Q: The target is a bacterial HTH cro/C1-type domain-containing protein: MVKPTRVTNDIRTLRFRHGEMTQAELAQRLGVTRQTVIAIEQGRYSPSLEMAFQIARVFGVPLDEVFQYPHEEVSAS

The starting nanobody, numbered sequentially, is: QVKLEESGGGLVQAGGSLRLSCAASGSTSIIRTMGWFRQAPGKEREFVADIIRRRGSTYYADSVKGRFTIYRDNYKNTVYLQMNSLKPEDTAVYYCNAITPNGAAEYWGQGTQVTVSS

In silico complex, binder last:
Amino acid sequence: MVKPTRVTNDIRTLRFRHGEMTQAELAQRLGVTRQTVIAIEQGRYSPSLEMAFQIARVFGVPLDEVFQYPHEEVSAS
Amino acid sequence: QVKLEESGGGLVQAGGSLRLSCAASGSTSIIRTMGWFRQAPGKEREFVADIIRRRGSTYYADSVKGRFTIYRDNYKNTVYLQMNSLKPEDTAVYYCNAITPNGAAEYWGQGTQVTVSS
Repeated sequence: MVKPTRVTNDIRTLRFRHGEMTQAELAQRLGVTRQTVIAIEQGRYSPSLEMAFQIARVFGVPLDEVFQYPHEEVSAS
Repeated sequence: QVKLEESGGGLVQAGGSLRLSCAASGSTSIIRTMGWFRQAPGKEREFVADIIRRRGSTYYADSVKGRFTIYRDNYKNTVYLQMNSLKPEDTAVYYCNAITPNGAAEYWGQGTQVTVSS
């Protein structure tokens, strides 16, 4: 059981940029369940640091383009 | 709820330019990313460009790089797509899209037709 996180993410944006990659496809690439990807995307599950880097590697972007902590995020949105 | 309204489509000759606009209204503070997709008849919808609100970073499909520019108004929840050097293969219905943080929701406009004649 994990608690919700204040970390935000752009995973849906990145999936859409990459041929509208599905959550199932992302899960397959990461070796996790689709439910795990859904939970990460929704902020209900905080991934390990290693998982976070693996997600960034799937999309070929720096980690901070996938996940952000909201100080700056709140003021920008 | 967020509503998206596209405008600026039309008929233009090859080599011409158009500027599309997408105005967001409603609970717009929740929008993370705004962008454009397009769908030609008989083809799958494809990504064109987007802009991430917080960082202002932009991203383009290879087919439009160097010809299209996405940007936004600082105070308005409006995103623009400047389309230069248009080709007949750019003919499509262009859809505005908005994505909230953490993938909670996505919103689509009704589309605006762009037709590029040779």

A: All structures and binding effects discussed here are computed predictions rather than measurements.

Q: The first mutant is R32Y+D50G+R55P. The binder's Arg32 forms salt bridges with the target's Asp10 and Glu73, its Asp50 with Arg17, and its Arg55 with Asp10. What happens?

A: The modelled interaction gets weaker, and no reliable pose emerges. Losing several charge pairs probably hurts, though the mutations can't be judged separately.

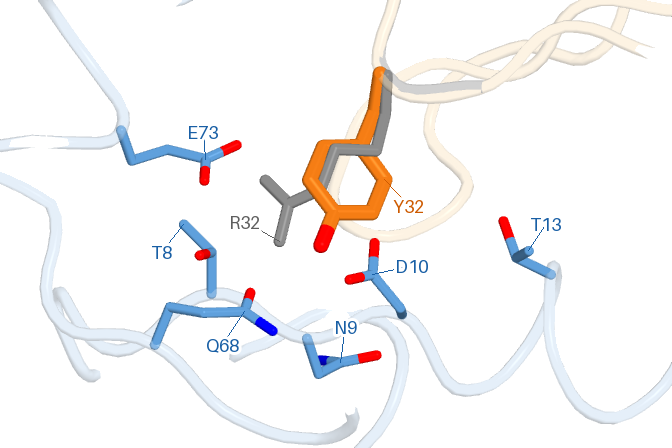
R32Y is overlaid on the earlier pose near target Asp10 and Glu73, with the old side chain gray, the new one orange and target residues blue. Throughout, dashed lines are the polar contacts of just the one model drawn; only those that persist from model to model count as bonds in the text.

Q: What about S29I+R54S+G103S? Ser29 has no steady contact, Arg54 grazes the target's C-terminal region, and Gly103's backbone hydrogen-bonds to target Arg12.

A: The modelled interaction is about unchanged, so the starting design stays. Ser103 packs against Arg12, while Ile29 and Ser54 make no lasting contact, suggesting those two positions matter little.

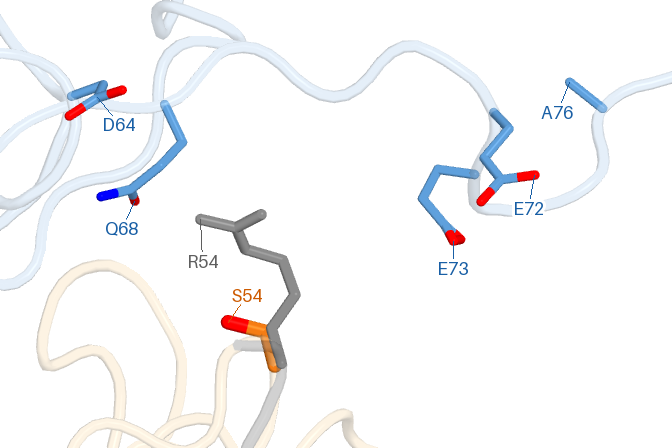
R54S is shown near target Asp64, Gln68 and Glu72.

Q: And Y59T+I99N+G103L? Besides Gly103's bond, this involves Tyr59, lying against target Arg17, and CDR3's Ile99, against target Arg12 and Phe16.

A: It weakens the modelled interaction and leaves the placement uncertain. Lost packing or crowding from leucine could be responsible.

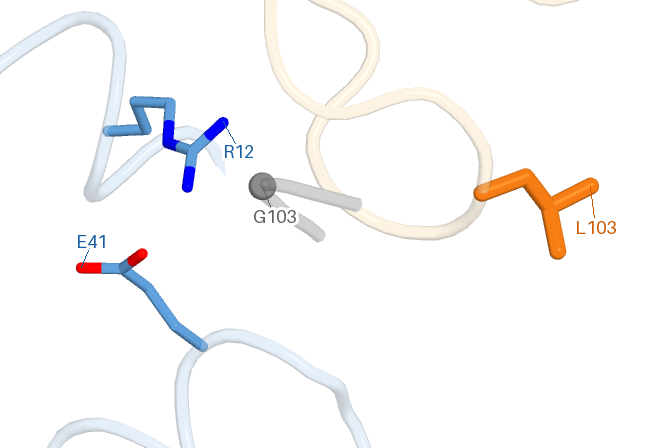
G103L is overlaid on the earlier pose near target Arg12 and Glu41.

Q: What does I99D do alone, at that same contact with the target's Arg12 and Phe16?

A: The modelled interaction gets weaker, with no dependable pose. Despite the nearby arginine, this spot seems to need a nonpolar side chain to cover the phenylalanine ring.

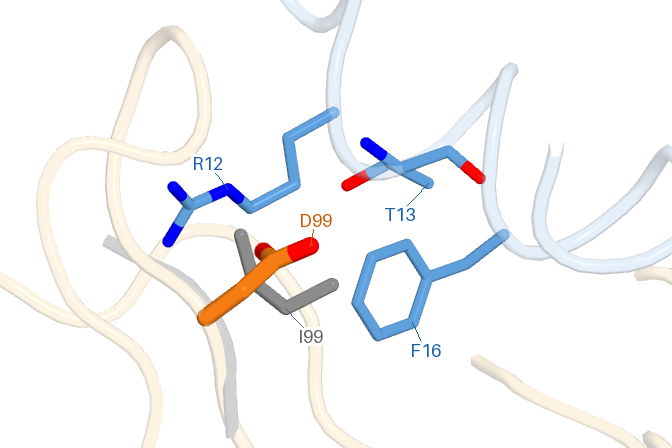
I99D is overlaid on the earlier pose near target Arg12 and Phe16.

Q: How about Y59H+I99M, again changing the residues against target Arg17 and Phe16?

A: The modelled interaction gets stronger, making this the best design so far. Both new residues keep their predecessors' partners, although the binder's Thr33 loses its hydrogen bond to Thr13, and its Phe37 loses contact with Glu20. Flexible, nonpolar methionine may fit the helix surface better, but histidine could equally contribute.

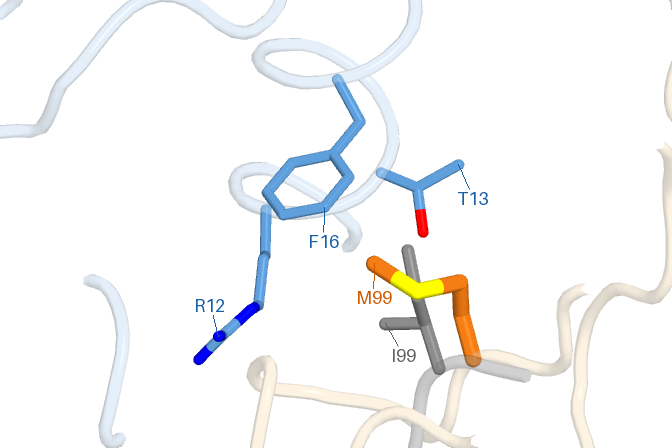
I99M is shown beside target Arg12, Thr13 and Phe16.

Q: From there, what about P101H? The CDR3 proline rests on Thr8 in a target loop.

A: The modelled interaction weakens, and the pose is unresolved. Proline's rigid ring may hold CDR3 in a useful shape.

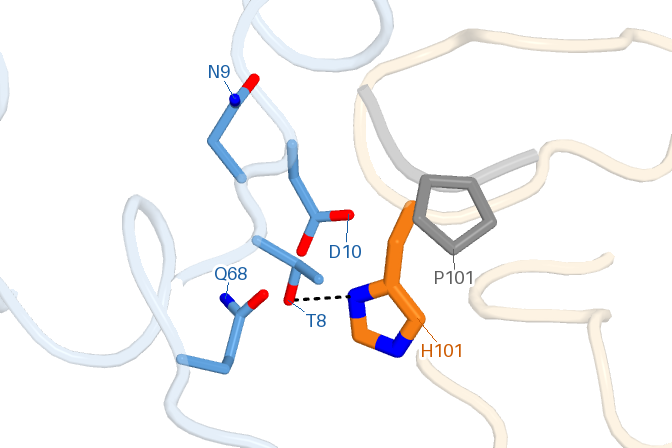
P101H is shown near target Thr8, Asn9 and Asp10.

Q: What of I30F+D50R? Ile30 has no steady partner, and CDR2's Asp50 pairs with target Arg17.

A: The modelled interaction gets much weaker, without a credible pose. Arginine facing arginine probably turns attraction into repulsion, though the phenylalanine's part is unknown.

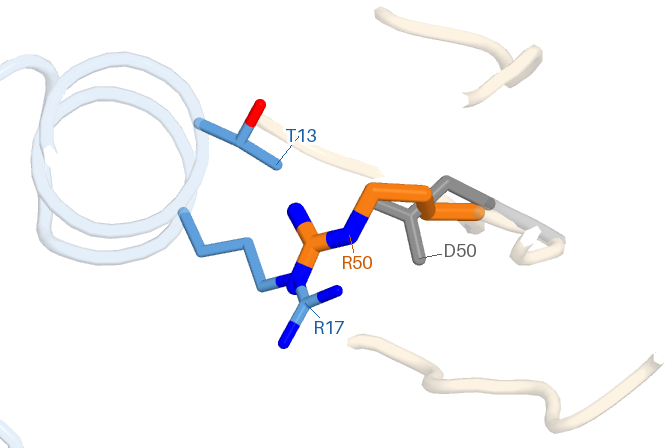
D50R is overlaid on the earlier pose near target Thr13 and Arg17.

Q: And T33H, where the CDR1 threonine only brushes target Thr13?

A: The modelled interaction holds about level, and the mutation isn't kept. Histidine packs against Asp10 and Thr13, so there seems to be room for a ring.

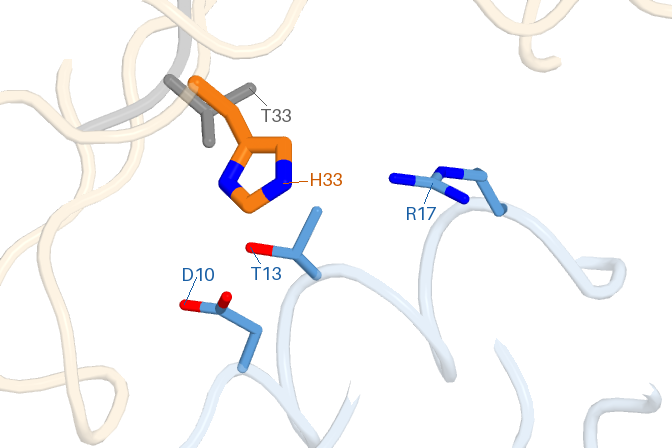
T33H is shown beside target Asp10 and Thr13.

Q: What happens with N102D? Asn102 touches the target's Thr8 and Gln42 and hydrogen-bonds to Asn9 through both backbone and side chain.

A: A much weaker modelled interaction results, with no trustworthy pose. Aspartate has nearly the same shape but cannot donate side-chain hydrogen bonds, and its charge may be unwelcome near target Glu41.

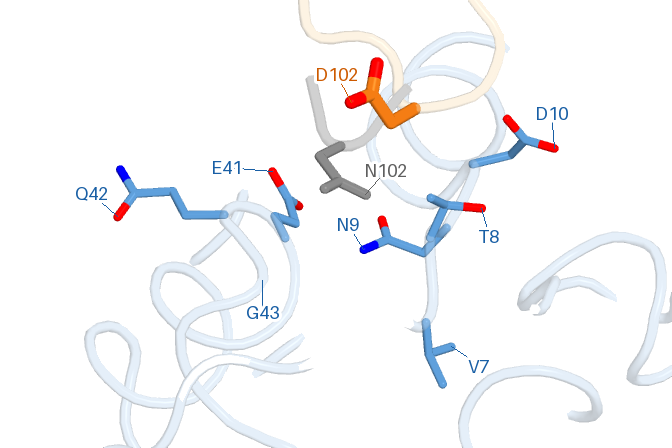
N102D is shown near target Thr8, Asn9, Glu41 and Gln42.

Q: How does H59E+G103Y fare? His59 lies against target Arg17, and Gly103's backbone bonds to target Arg12.

A: The modelled interaction becomes far weaker, and the binder has no settled position. Tyrosine may be too bulky there, or glutamate a poor substitute for a ring.

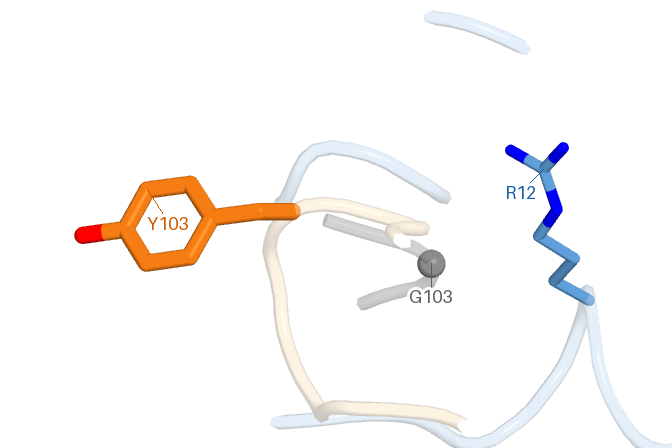
G103Y is overlaid on the earlier pose near target Arg12.

Q: And S29D+R32I? Ser29 lacks a steady partner, while Arg32 pairs with target Asp10 and hydrogen-bonds to Thr8 and Gln68.

A: The modelled interaction gets much weaker, and no convincing pose appears. Isoleucine can make none of those polar bonds, which is the likelier cause, though Asp29 may contribute.

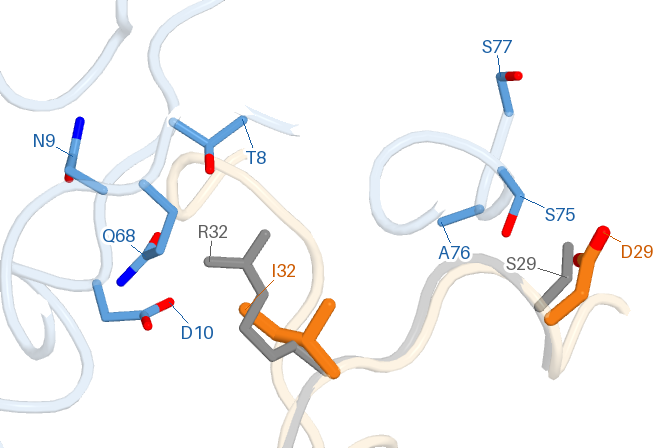
S29D+R32I is overlaid on the earlier pose near target Thr8, Asp10 and Gln68.

Q: What about E106D? Glu106 in CDR3 packs against the target's Arg12 and Phe16 and forms a salt bridge with that arginine.

A: The modelled interaction strengthens, so this becomes the best design so far. Aspartate keeps the salt bridge and gives up the packing. Its shorter chain may hold the charge in place with less loss of freedom.

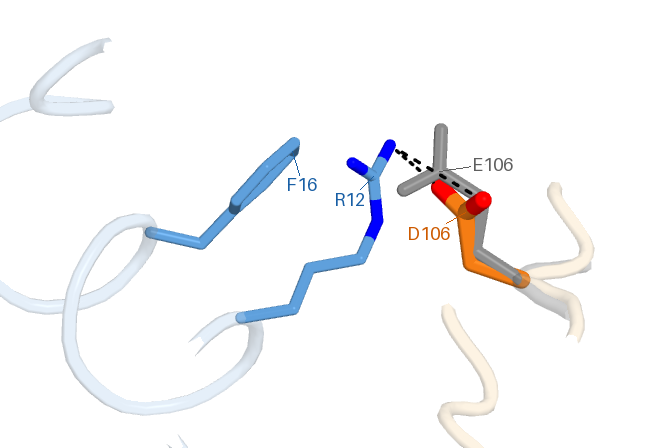
E106D is shown beside target Arg12 and Phe16.

Q: Then I52N+T100S? Ile52 hardly reaches target Arg17, and Thr100 has no steady contact.

A: The modelled interaction gets stronger, and both mutations are carried forward. Neither new residue consistently touches the target, so the contacts don't explain the gain.

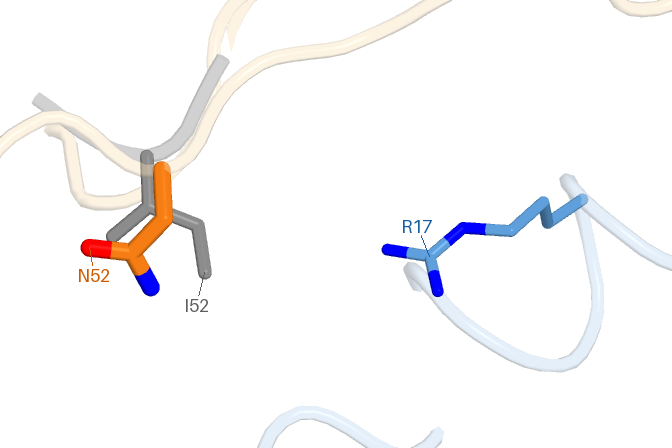
I52N is shown near target Arg17.

Q: What does D50S+D106S do? These aspartates pair with the target's Arg17 and Arg12, respectively.

A: It makes the modelled interaction much weaker. The serines only skim those arginines. New contacts, including a salt bridge from binder Arg55 to target Asp64, apparently can't replace the two lost charge pairs.

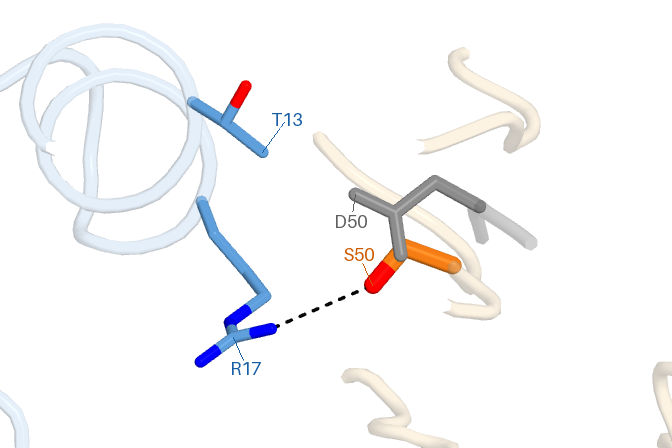
D50S is shown beside target Thr13 and Arg17.

Q: And P101R, replacing the proline on target Thr8?

A: The modelled interaction is weaker. Arginine still touches Thr8, but the binder's Asn102 loses contact with target Gln42. As with histidine, losing proline's constraint may disturb the loop.

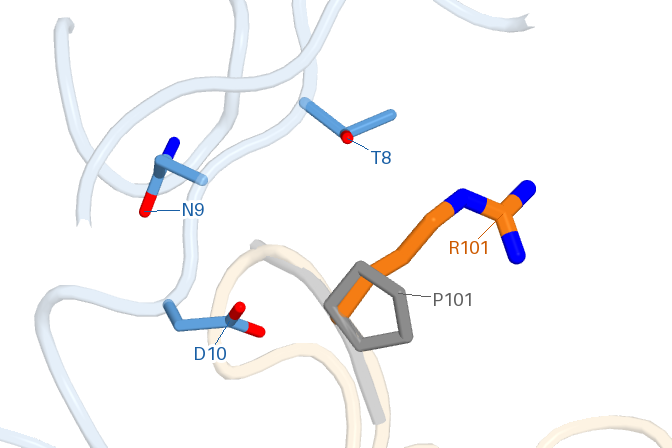
P101R is shown beside target Thr8, Asn9 and Asp10.

Q: How about T33Y+G103S+A105G? Thr33 now packs against target Thr13, Gly103 grazes target Arg12 and Glu41, and Ala105 has no steady partner.

A: The modelled interaction gets stronger, giving a new best design so far. Tyr33 covers Asp10 and Thr13, Ser103 hydrogen-bonds to Glu41, and both Ser103 and Asp106 pack against Arg12. Gly105 makes no lasting contact. The added contacts plausibly help, but no single mutation can take the credit.

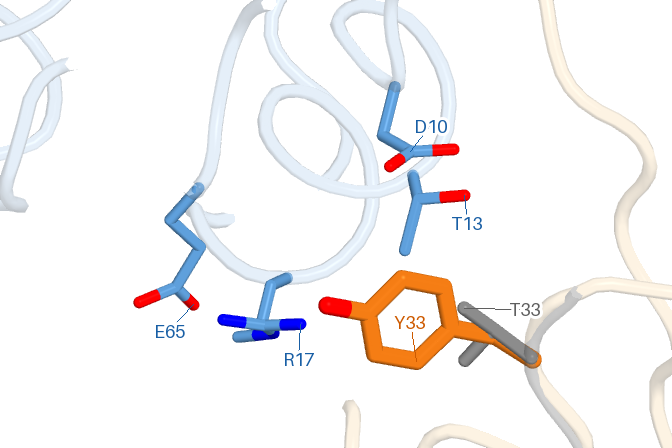
T33Y is shown beside target Asp10 and Thr13.

Q: What about R32Q+Y33L? Both CDR1 residues touch target Asp10, with Arg32 also bonding to Thr8 and Gln68, and Tyr33 resting on Thr13.

A: The modelled interaction turns far weaker, and the pose is uncertain. Glutamine can hydrogen-bond but lacks the charge, and leucine lacks the flat ring, so either loss could matter.

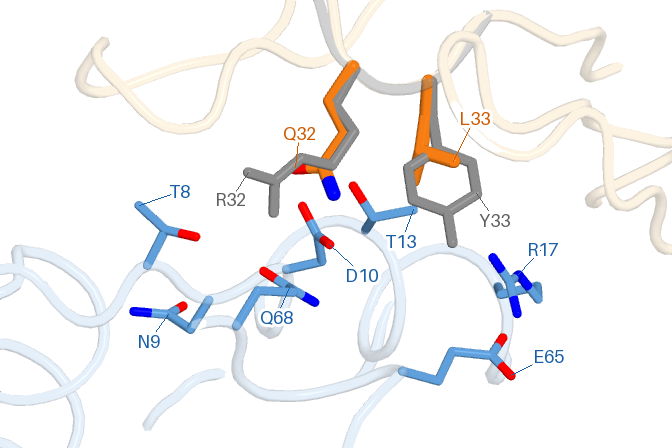
R32Q+Y33L is overlaid on the earlier pose near target Asp10, Thr13 and Gln68.

Q: And D50Q+H59D? Asp50 pairs with target Arg17, while His59 packs against it and hydrogen-bonds to both it and target Glu65.

A: The modelled interaction gets much weaker. Gln50 hydrogen-bonds to Arg17 and Asp59 takes over the salt bridge, but the Glu65 bond goes. Binder Arg32 and Met99 also lose packing on Asp10 and Arg12, although Tyr33 gains a bond to Asp10. Where the negative charge sits seems to matter.

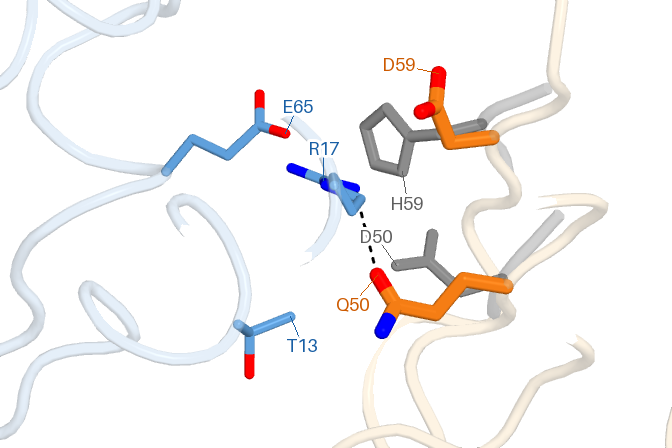
D50Q+H59D is shown beside target Arg17 and Glu65.

Q: Which design is best overall?

A: The one carrying T33Y+I52N+Y59H+I99M+T100S+G103S+A105G+E106D. Its modelled interaction is far stronger than the starting design's, with moderate confidence in the interface.

Its sequence is: QVKLEESGGGLVQAGGSLRLSCAASGSTSIIRYMGWFRQAPGKEREFVADINRRRGSTHYADSVKGRFTIYRDNYKNTVYLQMNSLKPEDTAVYYCNAMSPNSAGDYWGQGTQVTVSS

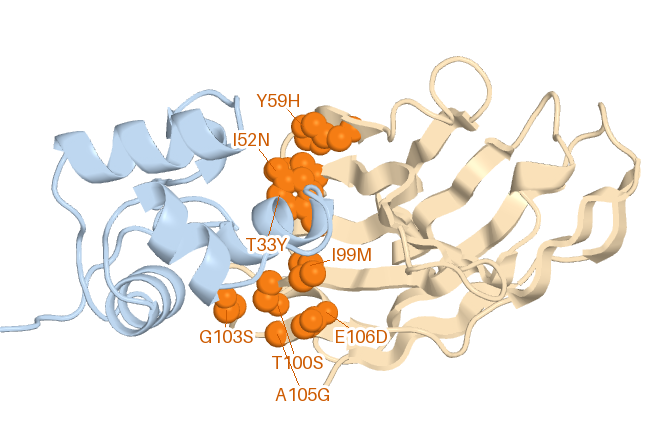
The whole final complex has the target in pale blue, the binder in pale orange and the changed side chains as orange spheres.

Q: What does this target want from a binder?

A: The predictions favor aspartates at binder positions 50 and 106, facing the target's helical Arg17 and Arg12, and arginine at 32, facing Asp10. Target Phe16 suits nonpolar cover from Met99, alongside the framework's Phe37 and Trp108. Framework Phe47 and Arg45 meet target Arg17 and Glu20.

They also favor Pro101 and Asn102 against the target's loop at Thr8 and Asn9. Rings at 33 and 59 and a small serine at 103 fit, though their gains come only in combinations.

Avoid aspartate at 99 or 102, and replacing Pro101. Mutants that remove the charge at 32 or 50, or add bulk at 103, also have weaker modelled interactions, although each carries other mutations too.